Fitting a minibinder to a redoxin

This site on a redoxin from Verrucomicrobiota poses a mixed chemical problem. Built largely from loops, it sets a tryptophan and other oily side chains beside backbone groups, glutamines and positive charges. A binder has to cover the greasy surface while compensating any polar group that it cuts off from water.

Target sequence: MKIWLKINLTAVAALSCVSLVQAEGWGSGTELSSTLEGFALEGEVPEMEGKVTLLDFWASWCAPCKAAFPAMEKLYRNFKDEGFQIVAVSVDQKANQMQRFLDKQKPSFATLHDAGQQLVKAAEISVMPSSFLVDREGIIRFAHKGWHGKESAENLSNQIQALLAE

Starting minibinder, 64 residues: QRPEYPTVPYELFHRLRERFVREKVAPGLGSEDQFYEFFFDALENGLTDEEIEAAFEKFLAAVN

Here is the predicted structure of the unmutated complex.
Amino acid sequence: MKIWLKINLTAVAALSCVSLVQAEGWGSGTELSSTLEGFALEGEVPEMEGKVTLLDFWASWCAPCKAAFPAMEKLYRNFKDEGFQIVAVSVDQKANQMQRFLDKQKPSFATLHDAGQQLVKAAEISVMPSSFLVDREGIIRFAHKGWHGKESAENLSNQIQALLAE
Amino acid sequence: QRPEYPTVPYELFHRLRERFVREKVAPGLGSEDQFYEFFFDALENGLTDEEIEAAFEKFLAAVN
Repeated sequence: MKIWLKINLTAVAALSCVSLVQAEGWGSGTELSSTLEGFALEGEVPEMEGKVTLLDFWASWCAPCKAAFPAMEKLYRNFKDEGFQIVAVSVDQKANQMQRFLDKQKPSFATLHDAGQQLVKAAEISVMPSSFLVDREGIIRFAHKGWHGKESAENLSNQIQALLAE
Repeated sequence: QRPEYPTVPYELFHRLRERFVREKVAPGLGSEDQFYEFFFDALENGLTDEEIEAAFEKFLAAVN
């Protein structure tokens, strides 16, 4: 009787430690599924297996996120024929906020809406913009926080080339 | 000195926005645009997260 109660308290404490969800968020070495279908994303979800993917989190109210779009377009155009893609996920609360920006910017890469903010929560995004480079096997290799203009674009270009050469 | 591209503290933004929507937008006392203006102005003025939270209480009380 006392052993059962002690075992239960120890198990509860261990489960509590595990349930702290040491989900450090997404980082280098995190394995993503080959699809984003488990999240109620709006838009055409591209196939990620076999592609190098820049997974970008943005919002229409995020000035640095929007400032990155011209550079992201250049990266996409430069590398898309080598198996690179961009999946830009908006965390806007309302689709019309997202769509007003997209109608003006007209990006050539995939844009999705995380209308329920389930994906951004799973990634544990703390700052905007945040993005991840994912290799052809669905493993996050690089994480980027913020947008620092030309330096960010050059770092992304080098990392994309390295992943494509694997 | 103000960075060219200030990073947005998304966790703080989301938490304060939800409170503003609940207390002001849902009852018809304010609009989400008022919150976005408040938050962007705070970032442009270089407020820390703690300073933003303190300024938010005054902002929230002022919306009727």

All the structures here, and every gain, loss or tie, are computed estimates rather than measurements. Each round mutates the binder and compares the result with the best design so far.

Round 1. What does Glu4Met/Tyr10Leu do? Loop residue Glu4 has no steady partner, while Tyr10, in helix 1, touches target Trp61, Val91, Val120, Ile125, Val127 and Met128. Prediction: the design ranks far better, and both mutations are kept. The pose shifts, with Leu10 against Trp61, Ile125 and Met128 and its backbone still hydrogen-bonded to target Ser126. Met4 finds no steady contact. A smaller hydrophobe at position 10 may seat more easily, though neither mutation is tested alone.

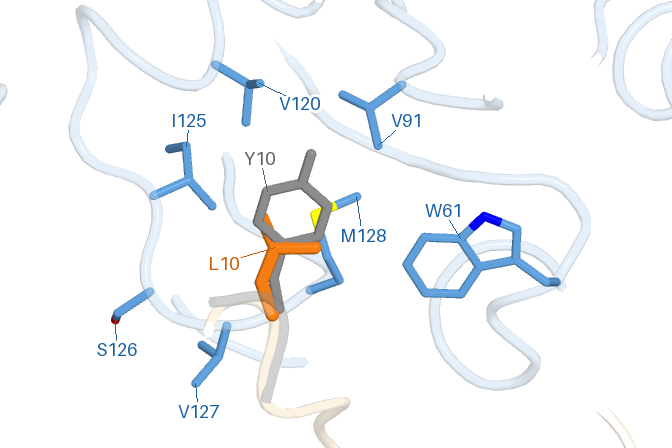
Tyr10Leu, with the old side chain gray, the new one orange and target residues, including Trp61, Ile125 and Met128, blue. Here and below, any dashes link polar atoms that lie close in one sampled model; the discussion ignores those that don't recur across predictions.

Round 2. How does Leu10Ile compare? Leu10 rests against target Trp61, Ile125 and Met128. Prediction: it ranks far worse. Ile10 lies along target residues Ile125 to Met128 but loses Trp61. Branching closer to the backbone probably gives it the wrong shape to reach the ring.

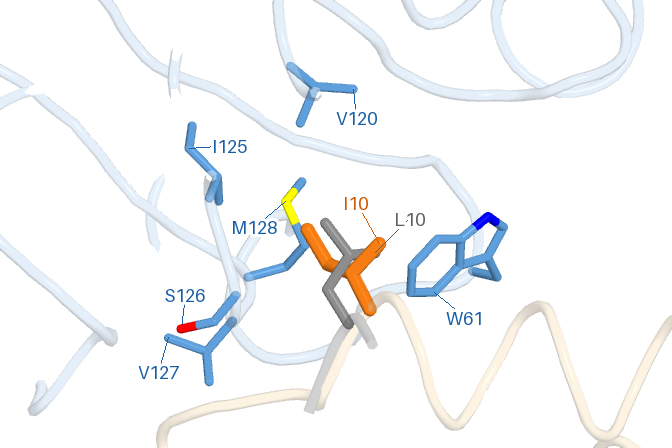
Leu10Ile among target Trp61, Val120 and Ile125 through Met128.

Round 3. What follows from Arg2Asp/Phe40Tyr? Loop residue Arg2 hydrogen-bonds to the backbone of target His148, and Phe40, in helix 2, meets target Trp61. Prediction: computed binding is greatly reduced. Asp2 only grazes target Gly149 and Lys150, Tyr40 meets target Ala63, and binder Gln1 loses its hydrogen bond to target Trp147. A looser loop or the lost tryptophan contact could be responsible.

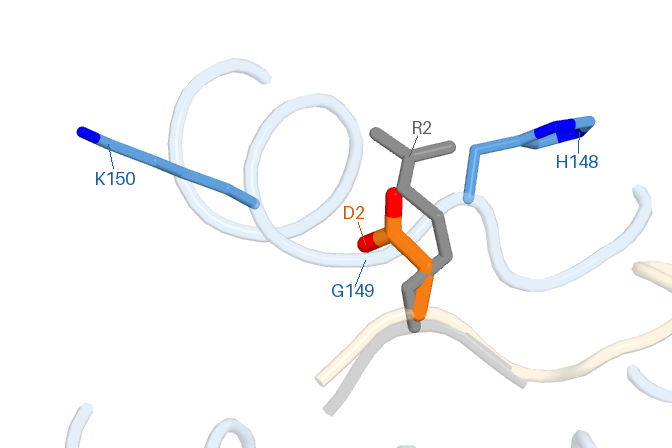
Arg2Asp beside target His148, Gly149 and Lys150.

Round 4. What is the effect of Phe13Leu? Phe13, in helix 1, leans on target Trp61. Prediction: the variant ranks worse. Leu13 still reaches the tryptophan, but a broad aromatic ring probably complements it better.

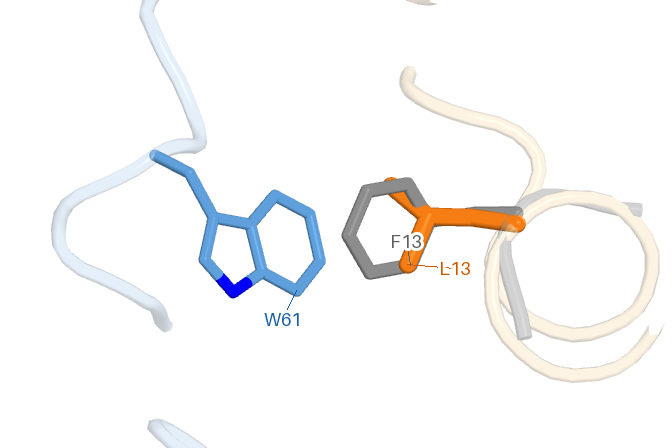
Phe13Leu next to target Trp61.

Round 5. How does Leu43Gly fare? Leu43, in helix 2, has no lasting contact with the target. Prediction: modelled binding is improved, and Gly43 stays. It brushes target Ala63, while binder Met4 settles onto target Ala63, Pro64 and Ala67, and binder Gln1 and Pro3 give up contacts. Removing bulk may let the binder's opening loop find a better seat.

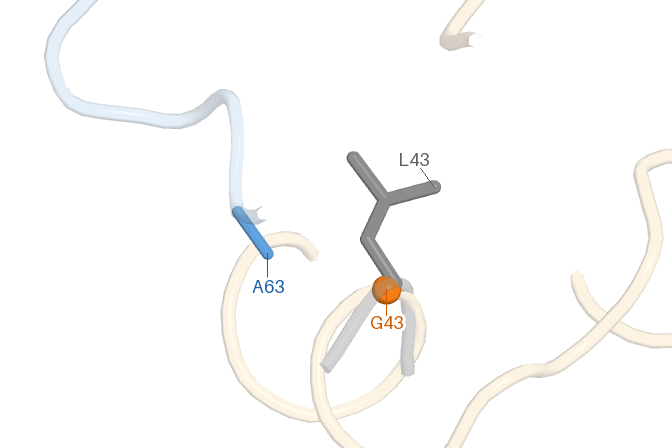
Leu43Gly near target Ala63, with the old binder laid onto the new pose.

Round 6. What happens with Phe13Arg? The Phe13 ring lies against target Trp61. Prediction: this ranks far worse. Arg13 touches Trp61 and hydrogen-bonds to target Gln93, but binder Glu32 and Asp33 lose their links to target Lys94 and Gln97. A charge may sit poorly beside the tryptophan and disturb nearby pairings.

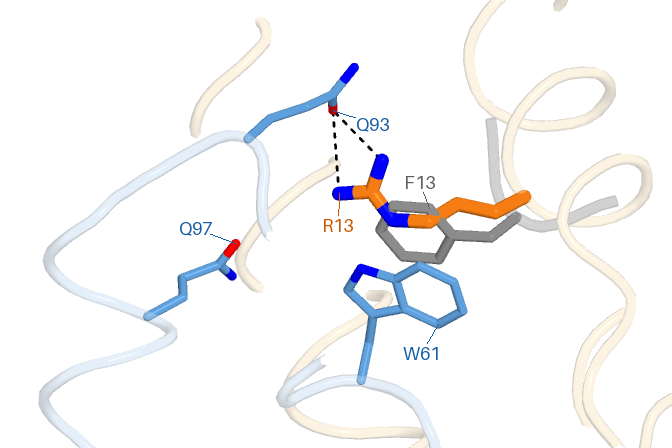
Phe13Arg with target Trp61, Gln93 and Gln97.

Round 7. Where does Asp33Thr/Phe40Tyr rank? In helix 2, Asp33 hydrogen-bonds to target Gln97 and forms a salt bridge with target Arg100, while Phe40 covers target Trp61, Cys62, Ala63 and Lys66. Prediction: far below the best design so far. Tyr40 keeps the same neighbours, and Thr33 holds Gln97 but not Arg100. The missing salt bridge is the likelier cause.

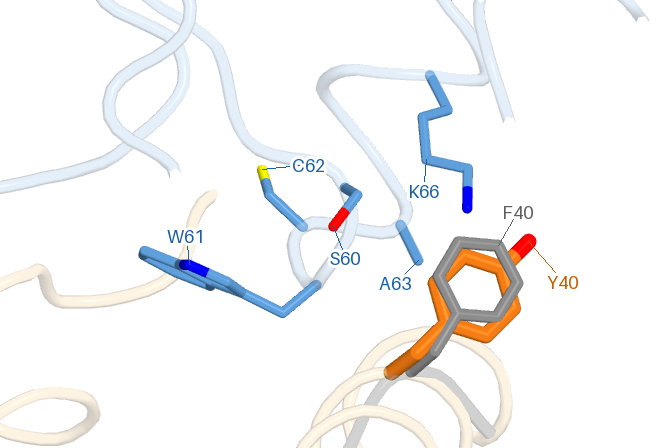
Phe40Tyr beside target Trp61, Cys62, Ala63 and Lys66.

Round 8. What comes of Leu10Lys/Tyr36Phe? Leu10 touches target Trp61 and pairs with the backbone of target Ser126; Tyr36, in helix 2, contacts target Trp61 and Gln97. Prediction: expected binding is sharply reduced. The binder cannot be placed reliably, so its new contacts are unknown. The cost of putting lysine's charge in an oily patch is a plausible explanation.

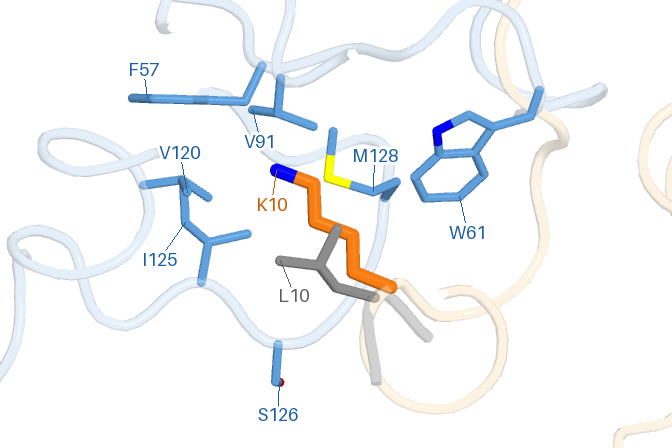
Leu10Lys laid onto the earlier pose, near target Trp61, Val120, Ile125 and Met128.

Round 9. What about Arg17Met/Glu32Arg? Arg17, in helix 1, hydrogen-bonds to target Gln93, and Glu32, in helix 2, forms a salt bridge with target Lys94. Prediction: the pair ranks far worse, with no dependable model of the complex. Methionine cannot donate arginine's hydrogen bond, and Arg32 could repel Lys94, so either may contribute.

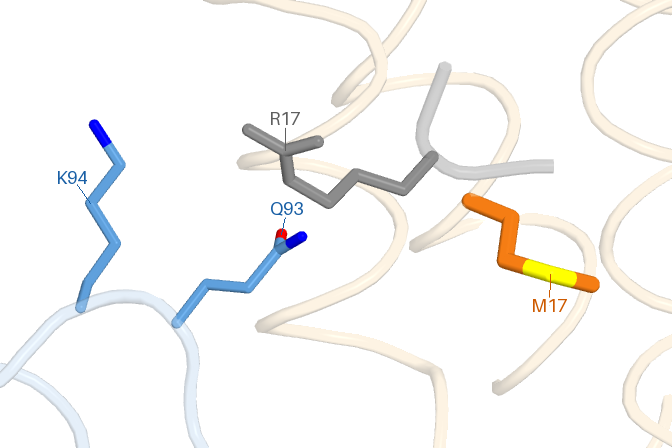
Arg17Met laid onto the earlier pose, beside target Gln93 and Lys94.

Round 10. How does His14Tyr/Asp33Trp perform? His14, in helix 1, touches target Gln93 and hydrogen-bonds to target Gln117; Asp33 pairs with target Gln97 and Arg100. Prediction: it ranks worse. Tyr14 keeps those partners and adds a hydrogen bond to the backbone of target Val91, while Trp33 merely rests against Gln97 and Arg100. The added contacts may not repay the lost charge pairing.

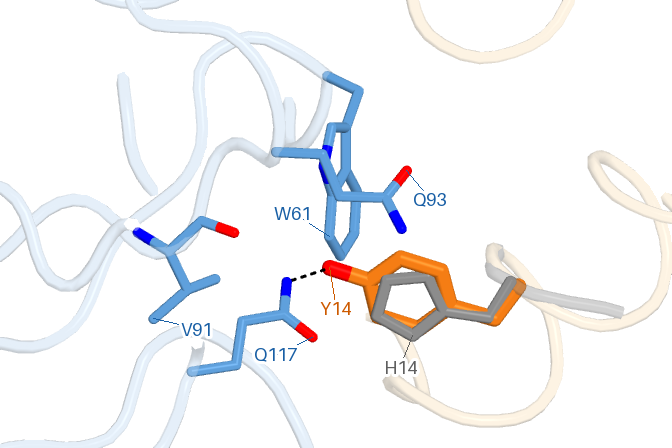
His14Tyr with target Trp61, Val91, Gln93 and Gln117.

Round 11. What does Pro6Val/Glu11Asp change? Loop residue Pro6 touches target His148 and makes a backbone hydrogen bond with target Trp147; Glu11, in helix 1, skims target Ser126. Prediction: modelled binding falls steeply. Both replacements keep those contacts, but binder Met4 leaves target Ala63, Pro64 and Ala67. Proline's rigidity may help hold the loop in place, although Asp11 could share the blame.

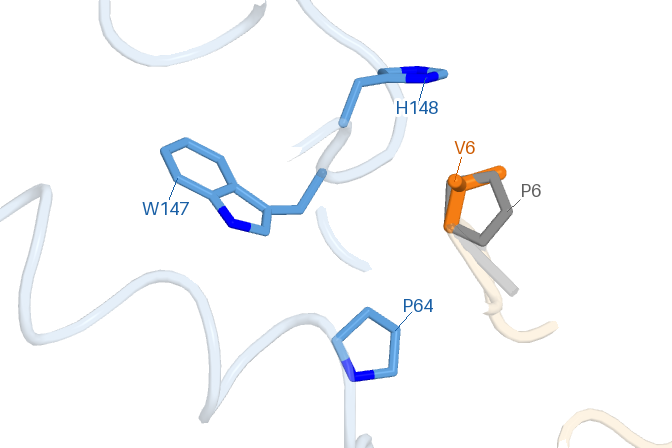
Pro6Val near target Pro64, Trp147 and His148.

Round 12. What follows from Tyr5Phe/His14Ser? Loop residue Tyr5 grazes target Pro64, and His14 engages target Gln93 and Gln117. Prediction: the design ranks better, and both mutations carry forward. Phe5 still grazes Pro64, Ser14 only brushes Gln93, and binder Met4 loses target Ala67. These contacts do not explain the gain.

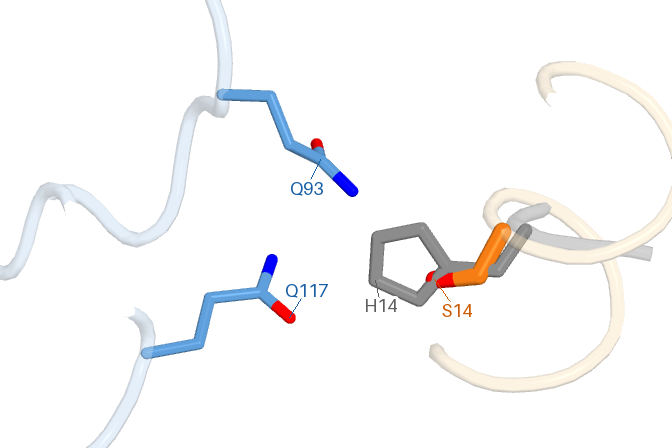
His14Ser beside target Gln93 and Gln117.

Round 13. How does Glu32Asp compare? Glu32 lies against target Lys94. Prediction: it ranks far worse. Asp32 has the same charge but scarcely reaches the lysine, suggesting that glutamate's extra length matters.

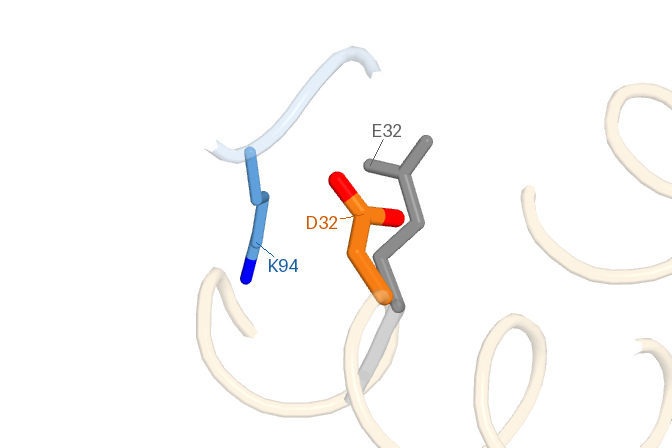
Glu32Asp near target Lys94, with the old binder laid onto the new pose.

Round 14. What is the effect of Phe5Arg? Phe5 makes only glancing contact with target Pro64. Prediction: computed binding is improved, and Arg5 is retained. It is just as peripheral, but binder Met4 regains target Ala67. A charged side chain may suit a position that probably faces water, though no direct contact accounts for the result.

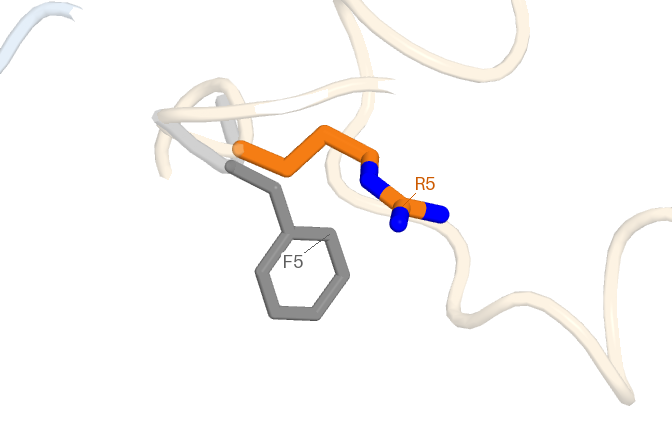
Phe5Arg, with no target residue close enough to draw.

Round 15. How does Phe13Leu fare in this newer background? Phe13 still sits against target Trp61. Prediction: again it ranks worse. Leu13 keeps that contact, but binder Leu10 slips off target Val120 and binder Glu32 sits less closely against target Lys94. The repeat supports a preference for the aromatic ring.

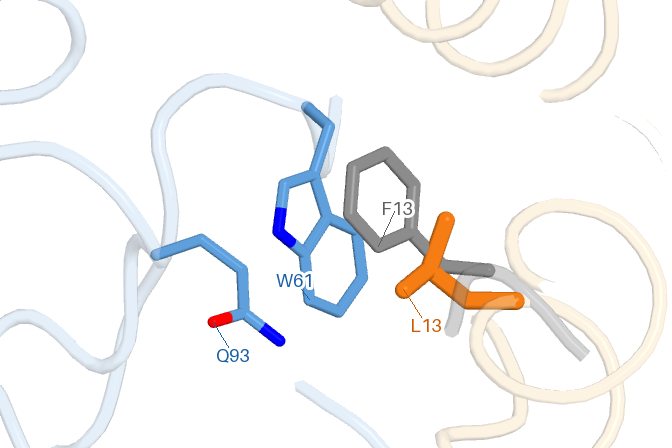
Phe13Leu with target Trp61 and Gln93.

Round 16. What happens with Val8Phe/Asp33Glu? Loop residue Val8 nestles among target Trp61, Cys62 and Pro64, its backbone hydrogen-bonded to target Met128. Asp33 pairs with target Gln97 and Arg100. Prediction: expected binding is greatly reduced. Phe8 loses Cys62, Glu33 hardly engages its partners, and the salt bridge from binder Glu32 to target Lys94 disappears. Either larger side chain may upset a close fit.

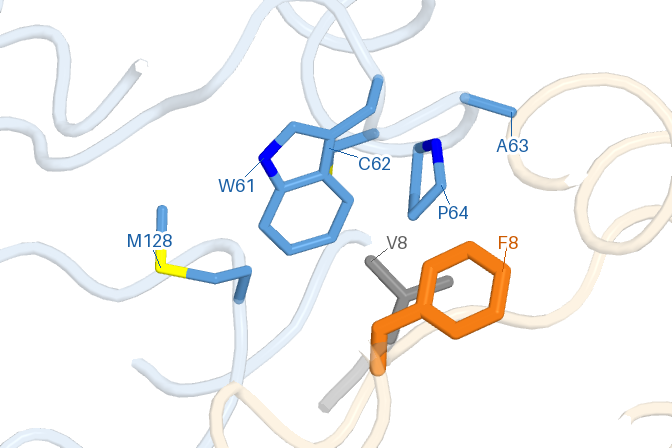
Val8Phe among target Trp61, Cys62, Pro64 and Met128.

Round 17. Where does Val8Arg/Phe40Met land? Val8 and Phe40 both touch target Trp61 and Cys62; Val8 also meets target Pro64, and Phe40 target Ala63 and Lys66. Prediction: the variant ranks worse. Arg8 keeps its backbone bond but otherwise meets only Trp61, while Met40 reaches target Ser60 and Trp61. These flexible chains probably cover the patch around Cys62 less well.

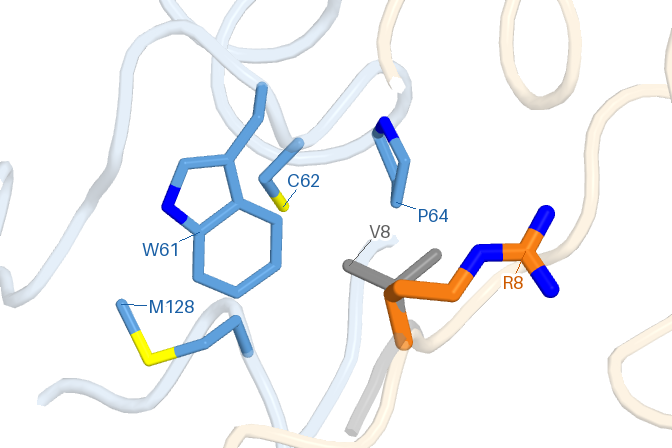
Val8Arg among target Trp61, Cys62, Pro64 and Met128.

Round 18. What does Glu37Asp/Phe40Tyr do? Glu37, in helix 2, has no steady partner, and Phe40 spans target Trp61, Cys62, Ala63 and Lys66. Prediction: computed binding is essentially unchanged, and the best design so far stands. The contacts are unchanged too. Tyrosine seems tolerated here, which points toward Arg2Asp and Asp33Thr as the liabilities in rounds 3 and 7, although the backgrounds differ.

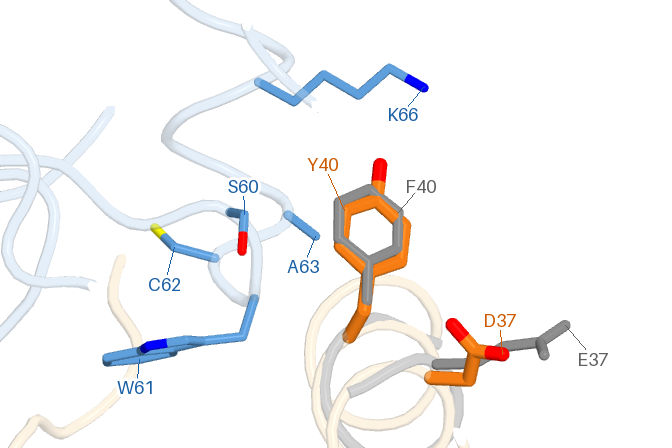
Glu37Asp/Phe40Tyr with target Ser60 through Ala63 and Lys66.

Round 19. How does Pro6Asp/Tyr36Val perform? Pro6 engages target Trp147 and His148, and Tyr36 lies against target Trp61 and Gln97. Prediction: it ranks about the same and is not adopted. Both positions keep their partners, and Asp6 adds a hydrogen bond to His148, while binder Asp33 loses its bond to Gln97. Gains and losses may cancel.

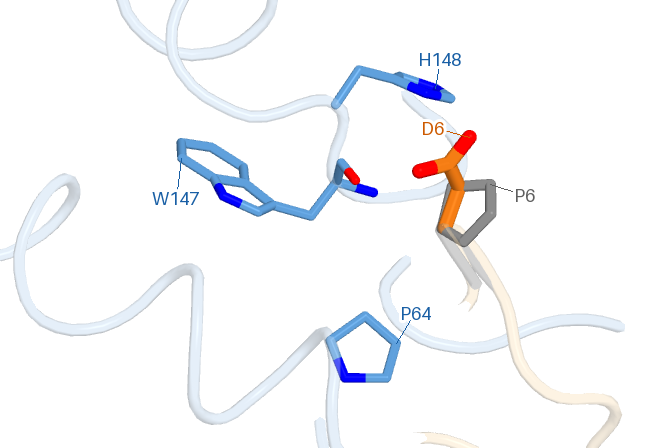
Pro6Asp near target Pro64, Trp147 and His148.

The best design overall comes from round 14. It carries Glu4Met/Tyr5Arg/Tyr10Leu/His14Ser/Leu43Gly, ranks far better than the start and has a confidently predicted interface.

Final sequence: QRPMRPTVPLELFSRLRERFVREKVAPGLGSEDQFYEFFFDAGENGLTDEEIEAAFEKFLAAVN

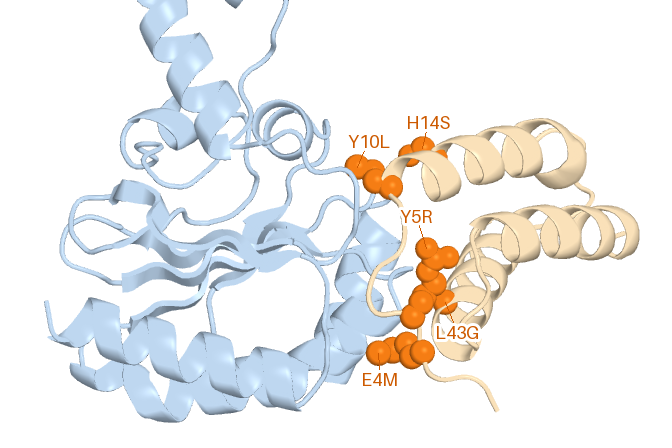
The final complex, with the target pale blue, the binder pale orange and side chains that differ from the start as orange spheres.

The predictions favor a binder that surrounds target Trp61 with well-fitted hydrophobic side chains, here Val8, Leu10, Phe13, Tyr36, Phe39 and Phe40. Position 10 prefers leucine to isoleucine, position 13 does best with an aromatic ring, and position 8 appears to suit compact valine. Positions 36 and 40 seem more forgiving. Glycine at 43 is favored, perhaps because it lets binder Met4 reach target Ala63, Pro64 and Ala67.

Around this core, the backbone at binder positions 6, 8 and 10 hydrogen-bonds to target Trp147, Met128 and Ser126, respectively, and binder Arg17 meets target Gln93. The models favor acids of matching reach: glutamate at 32 for target Lys94 and, less certainly, aspartate at 33 for target Gln97 and Arg100. They argue against positive charges at 8, 10 or 13, extra bulk at 8, and removing or resizing those acids, though several of these cautions rest on paired mutations.